Designing a helical minibinder against a charged, histidine-bearing face of a YpoC-like domain

The target is the YpoC-like domain-containing protein from Fictibacillus, and the chemical problem at this site is its mixture. Basic arginines lie close to acidic glutamates and an aspartate, two histidines sit in the middle, and the greasy surface is limited to a few residues between the charges. A binder therefore has to place negative charge beside the arginines without crowding the acids, and still find something to bury. The structures and the binding outcomes below are all computed; no affinity has been measured for any of these designs.

The target sequence is: MLKIPESMRHPLFFGNEEQLKEGDADVPFLEELLFYNGMGSSPHPQQKQGIEAKFMKWEAASSVIRSFFSERNRKEARNPMIFQLSCFLQALMWCNGQPAGNLLGWKEEIQSLDIKPVNVIERLEMICSEPDHYHSYIQLNELFQELQKKVAAIKHNG

The starting binder, a 93-residue helical minibinder, is: SLEELEDRVDDEEFDLYENAERMTPETFEELLDLVREVLDRLEERADSPDDRGKIRYYRKFLFYIYEWMRAQGIELSEEDEEEYEELRREIER

Modelled complex:
Amino acid sequence: MLKIPESMRHPLFFGNEEQLKEGDADVPFLEELLFYNGMGSSPHPQQKQGIEAKFMKWEAASSVIRSFFSERNRKEARNPMIFQLSCFLQALMWCNGQPAGNLLGWKEEIQSLDIKPVNVIERLEMICSEPDHYHSYIQLNELFQELQKKVAAIKHNG
Amino acid sequence: SLEELEDRVDDEEFDLYENAERMTPETFEELLDLVREVLDRLEERADSPDDRGKIRYYRKFLFYIYEWMRAQGIELSEEDEEEYEELRREIER
Repeated sequence: MLKIPESMRHPLFFGNEEQLKEGDADVPFLEELLFYNGMGSSPHPQQKQGIEAKFMKWEAASSVIRSFFSERNRKEARNPMIFQLSCFLQALMWCNGQPAGNLLGWKEEIQSLDIKPVNVIERLEMICSEPDHYHSYIQLNELFQELQKKVAAIKHNG
Repeated sequence: SLEELEDRVDDEEFDLYENAERMTPETFEELLDLVREVLDRLEERADSPDDRGKIRYYRKFLFYIYEWMRAQGIELSEEDEEEYEELRREIER
């Protein structure tokens, strides 16, 4: 049983749940949940390897998600898109040295970040509103690519 | 039904991104009309935060369709131009 901290109880990712009872599906924000339940380290030390793992998760999933849209099955795309959105938010926060622990205040958290895609808040608002639309898939893919480039540029410039 | 119209919009979203060479002024106008129909139905029903979120999504998407049309050099009608300017002001706020 993993308790969901109040700051992370965003309905898009967790509905009305206050704890996770079963693990049949991918768990959004698992690293933060484990940490806040005393079962893991802060995600901050995982900055490089953990961020790369999130990019790899998108790369592995993106063609399958796209196929749901091409097959006119956007209903099946919804949950994978929501999970991948959580992965993007983790990569975004982690590359700025912070865990993704304040989901209810995500706009304010992202506004202050040094490393972020252009217009990221507006783009994320659209994805959060309709994750099962092809436009949202395209935007999420572009956000991942843009963040990956920014993360790579930090290594070369820094 | 509203769900069927939303599914049709998504089908057109897929075509817009994946089959852009097939987009003509006529197909853009059909897409605009479809999105407007969805918005009309949502605004008649708009009685939940979810419905209001959908309205915001589709209004932004309508603006992006116009941006795509302009990028293709398609000349907007007087009515479309007025709608485009209204949407642009909303987005830029």

In the starting model, two binder helices do the work. Helix 1 runs past the target's arginines: binder D7 pairs with R74, D11 with R72 and E18 with R66, while F14 lies against R66, F69, S70 and Y134. Binder E6 sits near the target's E130, a like charge. Helix 3 covers the other side, where binder Y57 contacts M126, E130 and H133, Y58 hydrogen-bonds to H133, and K60 pairs with E125. Binder D10, E13, Y17, F61 and Y64 fill the middle, around H133, Y134 and H135.

Trial 1 makes E18I+Y57T. The E18I+Y57T variant's predicted binding to the target underperforms the best design so far by a wide margin, so the starting design stands. Before the change, E18 holds a salt bridge with the target's R66 and a hydrogen bond to Y134, and Y57 lies on M126, E130 and H133. Afterwards the model cannot place either new side chain reliably, so there are no new contacts to compare. A likely reason is that isoleucine cannot pair with an arginine and threonine is much smaller than tyrosine, but the two effects are not separated.

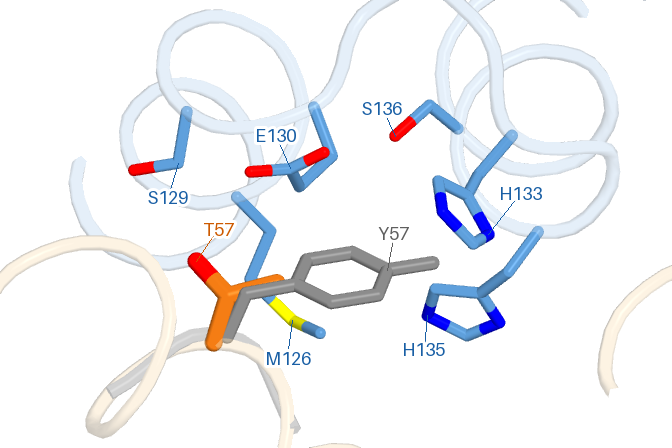
Close-up of Y57T, with the variant laid onto the earlier design's pose: old side chain gray, new one orange, and the target's M126, S129, E130, H133, H135 and S136 blue. In every panel, a dashed line is a polar contact in that particular model; the text follows the consensus of the predictions, so the two can differ.

Trial 2 makes E6W+K54H. The E6W+K54H change is predicted to hurt binding badly, and it is not kept. E6 starts near the target's E130, and the tryptophan that replaces it makes only slight contact with E130 and H135. K54 starts against E130; H54 reaches M126 and hydrogen-bonds to E130 and H135. The whole pose shifts, and binder D7 loses its salt bridge with R74 while D10 gains one. Perhaps the bulky tryptophan is hard to fit here, though the shift makes it impossible to blame one residue.

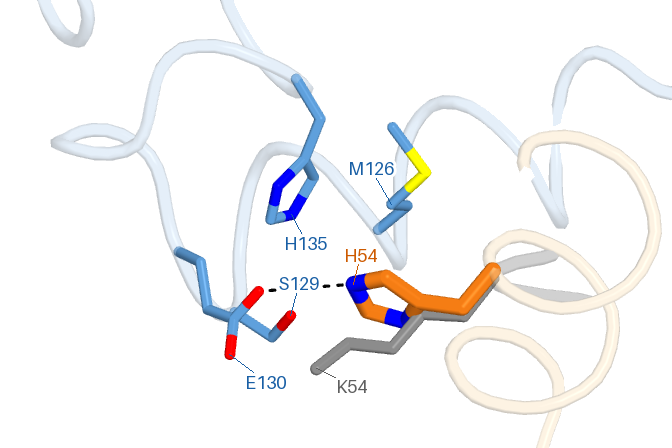
Close-up of K54H, with the old binder laid onto the new pose and the target's M126, S129, E130 and H135 drawn.

Trial 3 makes D10E+E13K. Introduced into this binder, D10E+E13K is modelled as a severe setback for binding, and the starting design stands. D10 lies on the target's F69, R74 and H133 and hydrogen-bonds to the backbone of Y134. E13 hydrogen-bonds to H133 and to the backbone of Y134 and H135. Neither replacement can be placed with confidence. Lysine reverses the charge at position 13, which may cost those hydrogen bonds, but the model does not show it directly.

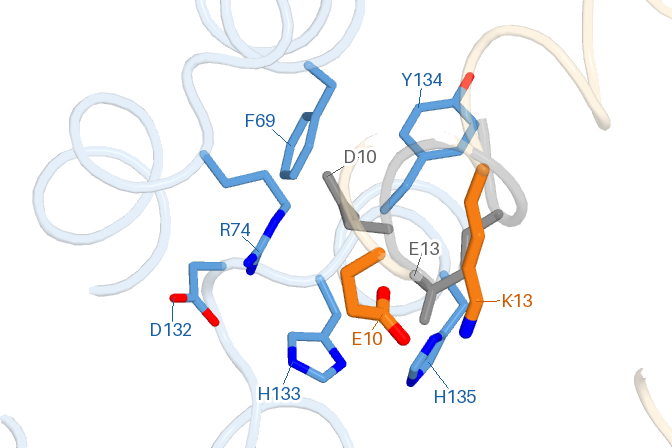
Close-up of D10E and E13K with the target's F69, R74, D132, H133, Y134 and H135.

Trial 4 makes D10G+E13D. The target is predicted to associate with the D10G+E13D variant far less readily than with the best design so far, which is unchanged. G10 keeps only marginal contact with the target's R74 and H133. D13 still hydrogen-bonds to the backbone of Y134 and H135 but loses its contacts with H133. Elsewhere, binder D11 swaps R72 for R74, E12 and D15 pair with R72, and Y58 loses its hydrogen bond to H133. Glycine has no side chain to offer, and the new salt bridges apparently do not make up for what is lost.

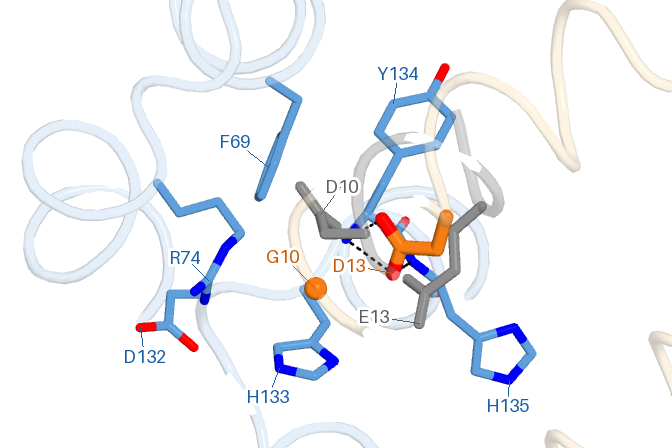
Close-up of E13D and D10G with the target's F69, R74, D132, H133, Y134 and H135.

Trial 5 makes D10L+Y17S. Should the binder acquire D10L+Y17S, the complex with the target is expected to be less stable, so neither change is kept. L10 still rests on the target's F69 and R74 and adds Y134, but it gives up H133 and the hydrogen bond to the Y134 backbone. Y17 begins with contacts to Y134, H135 and I138 and a hydrogen bond to H135; S17 is left with a faint touch on Y134. The loss of a large aromatic side chain at 17 is a plausible cause, with the loss of polarity at 10 a possible second one.

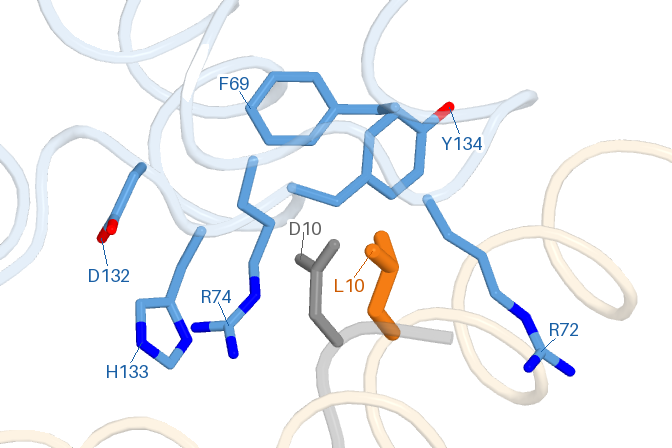
Close-up of D10L with the target's F69, R72, R74, D132, H133 and Y134.

Trial 6 makes D10S+Y64F. Predicted binding to the target is what is examined for the D10S+Y64F variant, and the result is a gain over the best design so far. S10 and F64 are both carried forward. S10 touches only the target's H133, fewer residues than D10 did, and F64 keeps H135 but not M126. Around them, binder V9 reaches H133, E13 lies on H135, and D15 forms a salt bridge with R72. The gain may come from these neighbors settling better around a smaller residue 10, but the pair cannot be split.

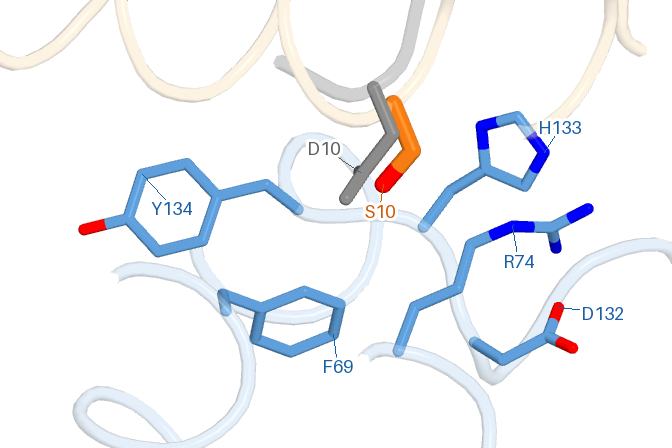
Close-up of D10S with the target's F69, R74, D132, H133 and Y134.

Trial 7 makes Y58E+F61E. The Y58E+F61E variant's modelled binding to the target falls far below that of the best design so far, and the changes are dropped. Y58 hydrogen-bonds to the target's H133 and lies against it; E58 does neither and ends up near E130, another negative charge. E61 keeps contact with H135. Binder V9 and E13 also lose H133. Like charges near E130 are the simplest explanation, alongside the missing tyrosine.

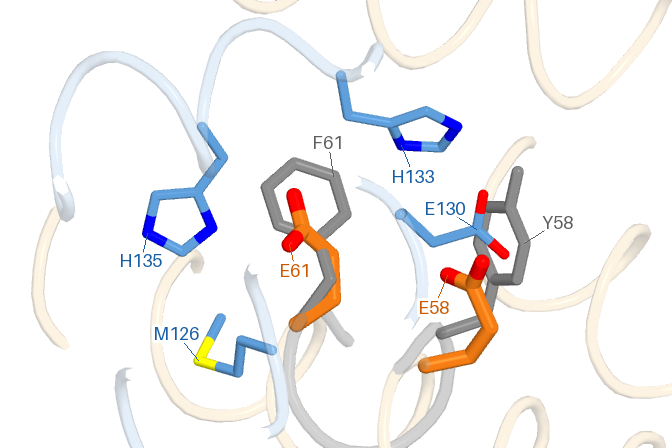
Close-up of F61E and Y58E with the target's M126, E130, H133 and H135.

Trial 8 makes E6D+F64V. The E6D+F64V change is predicted to hurt binding, and it is not carried forward. D6 gains a salt bridge with the target's R74 and a hydrogen bond to H133, while still close to E130. V64 has only a weak touch on H135 where F64 lay against it, and binder K60 loses its salt bridge with E125. Since D6 gains contacts, the smaller, non-aromatic valine is the likelier problem.

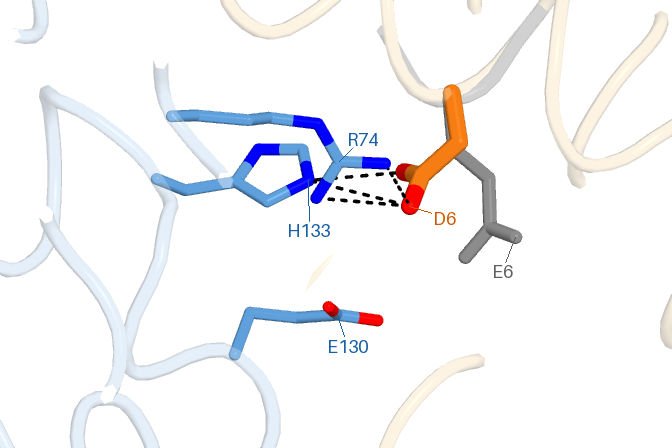
Close-up of E6D with the target's R74, E130 and H133.

Trial 9 makes D7N+Y57Q. Introduced into this binder, D7N+Y57Q is computed to be a large setback for binding, and the best design so far stays. D7 holds a salt bridge with the target's R74, and Y57 covers M126, E130 and H133. The model gives no dependable position for either replacement. Asparagine carries no charge to pair with an arginine, and glutamine is not aromatic; either could matter.

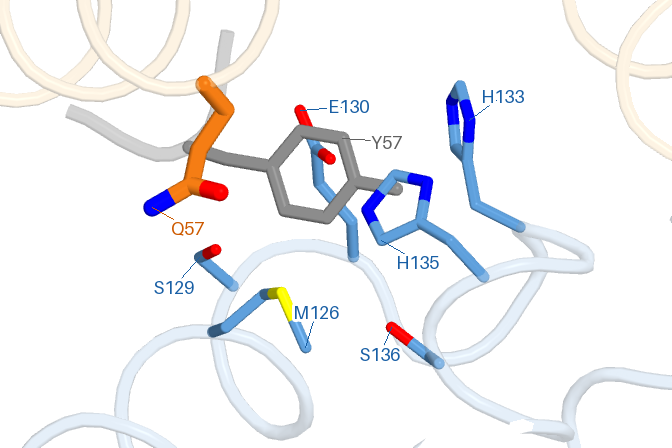
Close-up of Y57Q with the target's M126, S129, E130, H133, H135 and S136.

Trial 10 makes D15Q+F64S. The D15Q+F64S variant is expected to associate with the target much less readily than the best design so far, which remains in place. D15 forms a salt bridge with the target's R72, and Q15 has no lasting contact at all. S64 only grazes H135, and binder K60 again loses E125. A lost charge and a lost aromatic ring both point the same way, so the blame stays shared.

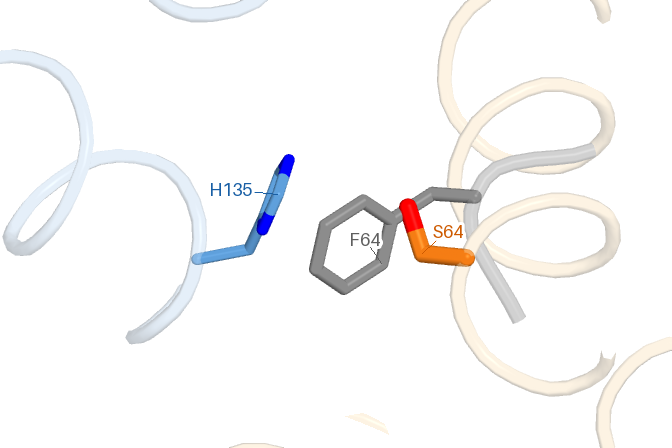
Close-up of F64S with the target's H135.

Trial 11 makes E6D+F61S. Once the binder acquires E6D+F61S, the complex with the target is predicted to be more stable. D6 and S61 are carried forward. E6 had only the like charge of the target's E130 nearby; D6 is still near it but now forms a salt bridge with R74. F61 lay against H135, and S61 hydrogen-bonds to it instead. Binder S10 gains R74 and a hydrogen bond to the Y134 backbone, while E13 and Y17 lose some contacts. The new pairing of opposite charges is a reasonable explanation, although S61 may contribute as well.

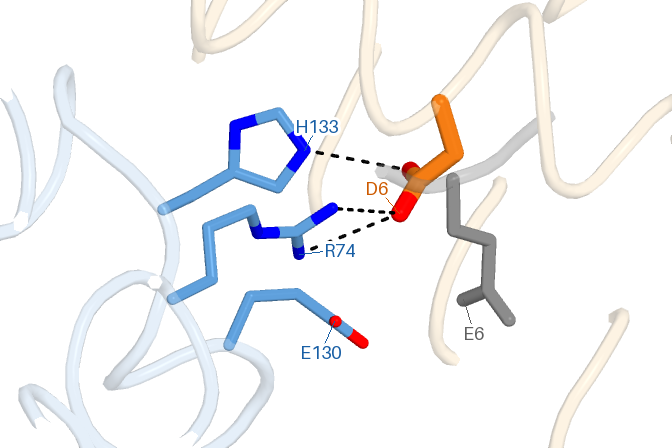
Close-up of E6D with the target's R74, E130 and H133.

Trial 12 makes Y57L+F64Q. Predicted binding to the target is examined for the Y57L+F64Q variant, and the result is a heavy loss relative to the best design so far, which is kept. Y57 covers the target's M126, E130 and H133, and F64 now lies on N119, R123 and M126. Neither new side chain can be located reliably. Both changes remove an aromatic ring, which may be the common fault.

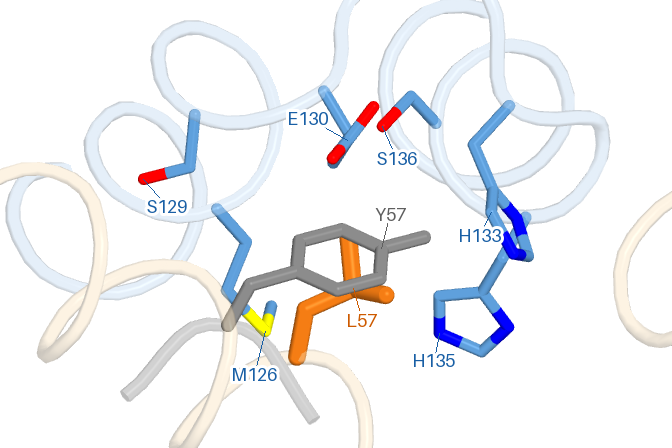
Close-up of Y57L with the target's M126, S129, E130, H133, H135 and S136.

Trial 13 makes D6E+Y17H, the first of which restores the starting residue at position 6. The D6E+Y17H variant's predicted binding to the target is much weaker than that of the best design so far, and the changes are dropped. E6 loses the salt bridge with the target's R74 and keeps only the like charge of E130 nearby. H17 stays on Y134 and I138 and even gains a hydrogen bond to Y134. Binder K54 loses its salt bridge with E130. The lost charge pairs are the clearest deficit, though H17 is not cleared.

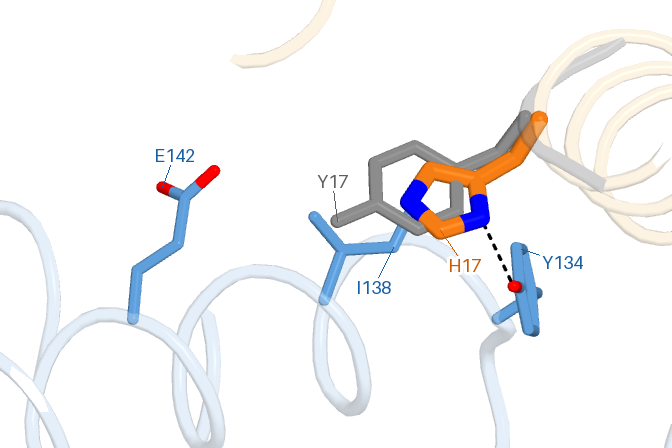
Close-up of Y17H with the target's Y134, I138 and E142.

Trial 14 makes S61N+I91V. The S61N+I91V change is predicted to hurt binding, so S61 and I91 stay. N61 keeps the hydrogen bond to the target's H135, and V91 keeps its contact with E122. Binder F64 also touches H135, and E13 hydrogen-bonds to the H135 side chain rather than its backbone. These contacts do not explain the result.

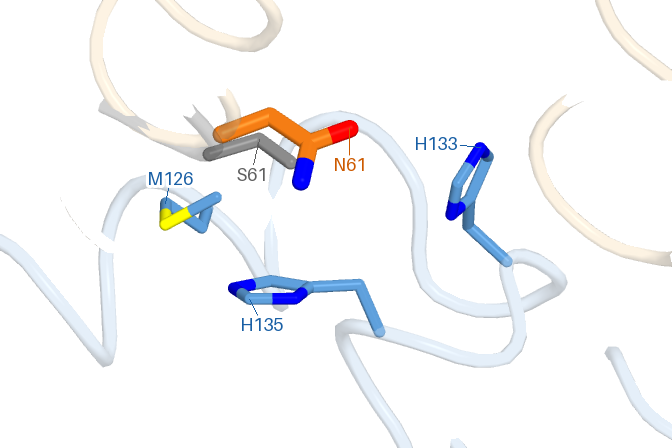
Close-up of S61N with the target's M126, H133 and H135.

Trial 15 makes Y58M+I65V. Introduced into this binder, Y58M+I65V is modelled as a large setback for binding, and neither is kept. Y58 both hydrogen-bonds to the target's H133 and lies against it; M58 has only a trace of contact with E130. I65 barely meets H135 to begin with, and V65 has no lasting contact. Binder K54 also loses E130. Methionine's side chain cannot replace the tyrosine's hydrogen bond, which probably matters more than the small trim at 65.

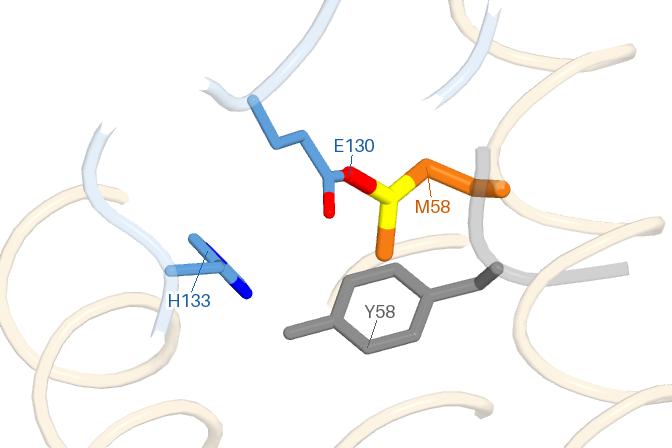
Close-up of Y58M with the target's E130 and H133.

Trial 16 makes Y57W+I91L. The target is predicted to associate with the Y57W+I91L variant about as readily as with the best design so far, which is retained. W57 keeps the target's M126, E130 and H133, adds H135, and hydrogen-bonds to the M126 backbone. L91 stays on E122. Binder K60, however, loses contact with E122 and E125. Gains and losses may simply offset each other.

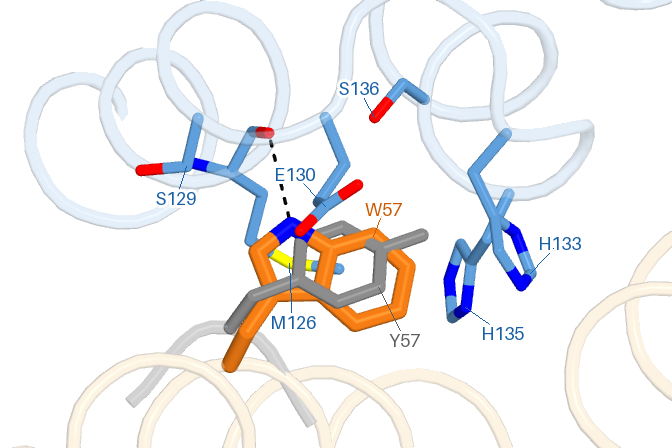
Close-up of Y57W with the target's M126, S129, E130, H133, H135 and S136.

Trial 17 makes Y57F+I91V. With Y57F+I91V in the binder, the complex with the target is expected to be about as stable as before, and the best design so far is retained. F57 covers the same M126, E130 and H133 as the tyrosine, and V91 stays on E122. The ring seems to matter here more than the hydroxyl, which F57 lacks.

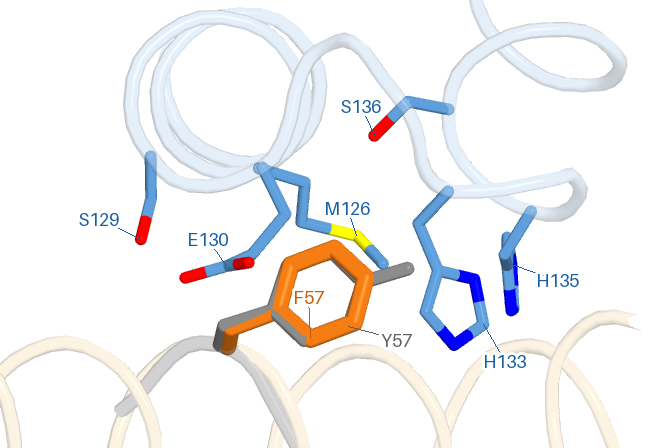
Close-up of Y57F with the target's M126, S129, E130, H133, H135 and S136.

Trial 18 makes D11E+F14D. Predicted binding to the target is examined for the D11E+F14D variant, and the result is a loss relative to the best design so far. E11 keeps the salt bridge with the target's R72 but not the closer packing. F14 spans R66, F69, S70 and Y134; D14 pairs with R66 and hydrogen-bonds to Y134 but leaves F69 and S70. A charged side chain is a poor match for the greasy F69, which may outweigh the extra salt bridge.

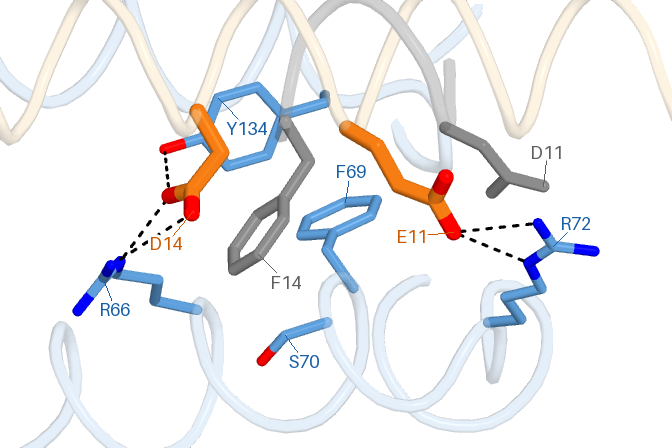
Close-up of F14D and D11E with the target's R66, F69, S70, R72 and Y134.

The overall best is therefore the design from trial 11, which carries E6D, D10S, F61S and Y64F and is predicted to bind far better than the start. Its sequence is: SLEELDDRVSDEEFDLYENAERMTPETFEELLDLVREVLDRLEERADSPDDRGKIRYYRKSLFFIYEWMRAQGIELSEEDEEEYEELRREIER

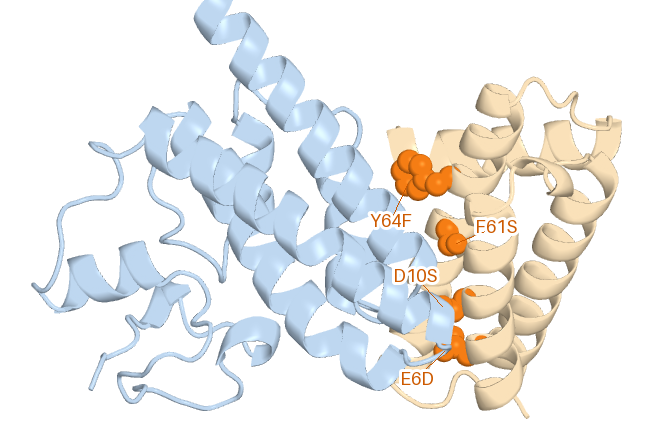
The whole final complex, target pale blue and binder pale orange, with the side chains that differ from the start, at positions 6, 10, 61 and 64, as orange spheres.

What this target wants, as far as the predictions go, is a negatively charged helix 1 facing its arginines. Binder D6 and D7 pair with R74, D11 and D15 with R72, and E18 with R66. The predictions favor keeping acids at these positions; aspartate looks better than glutamate at 6, and neutral replacements at 7, 15 and 18 appear only in losing pairs. Position 10 favors a small polar serine over glutamate, glycine or leucine, though every one of those was tried alongside another change. E13 is best left alone, since both lysine and aspartate there come with large predicted losses.

The greasy contacts need rings. F14 belongs against F69, and Y17 is best kept on Y134 and I138. Position 57 accepts tyrosine, phenylalanine or tryptophan, while threonine, glutamine and leucine all sit in failing pairs. Position 64 favors phenylalanine over valine, serine or glutamine. Y58 should keep its hydrogen bond to H133. At 61, serine is favored, and asparagine is doubtful for reasons the contacts do not show. Position 91 tolerates isoleucine, leucine or valine when 57 stays aromatic.

Near the acids E122, E125 and E130, positive charge is the natural match: K54 and K60 supply it in the final model, and K60 has never been varied. The things to avoid are added negative charge on helix 3 near E130, small or non-aromatic residues at 57 and 64, and any exchange that gives up an arginine's partner for a neutral side chain.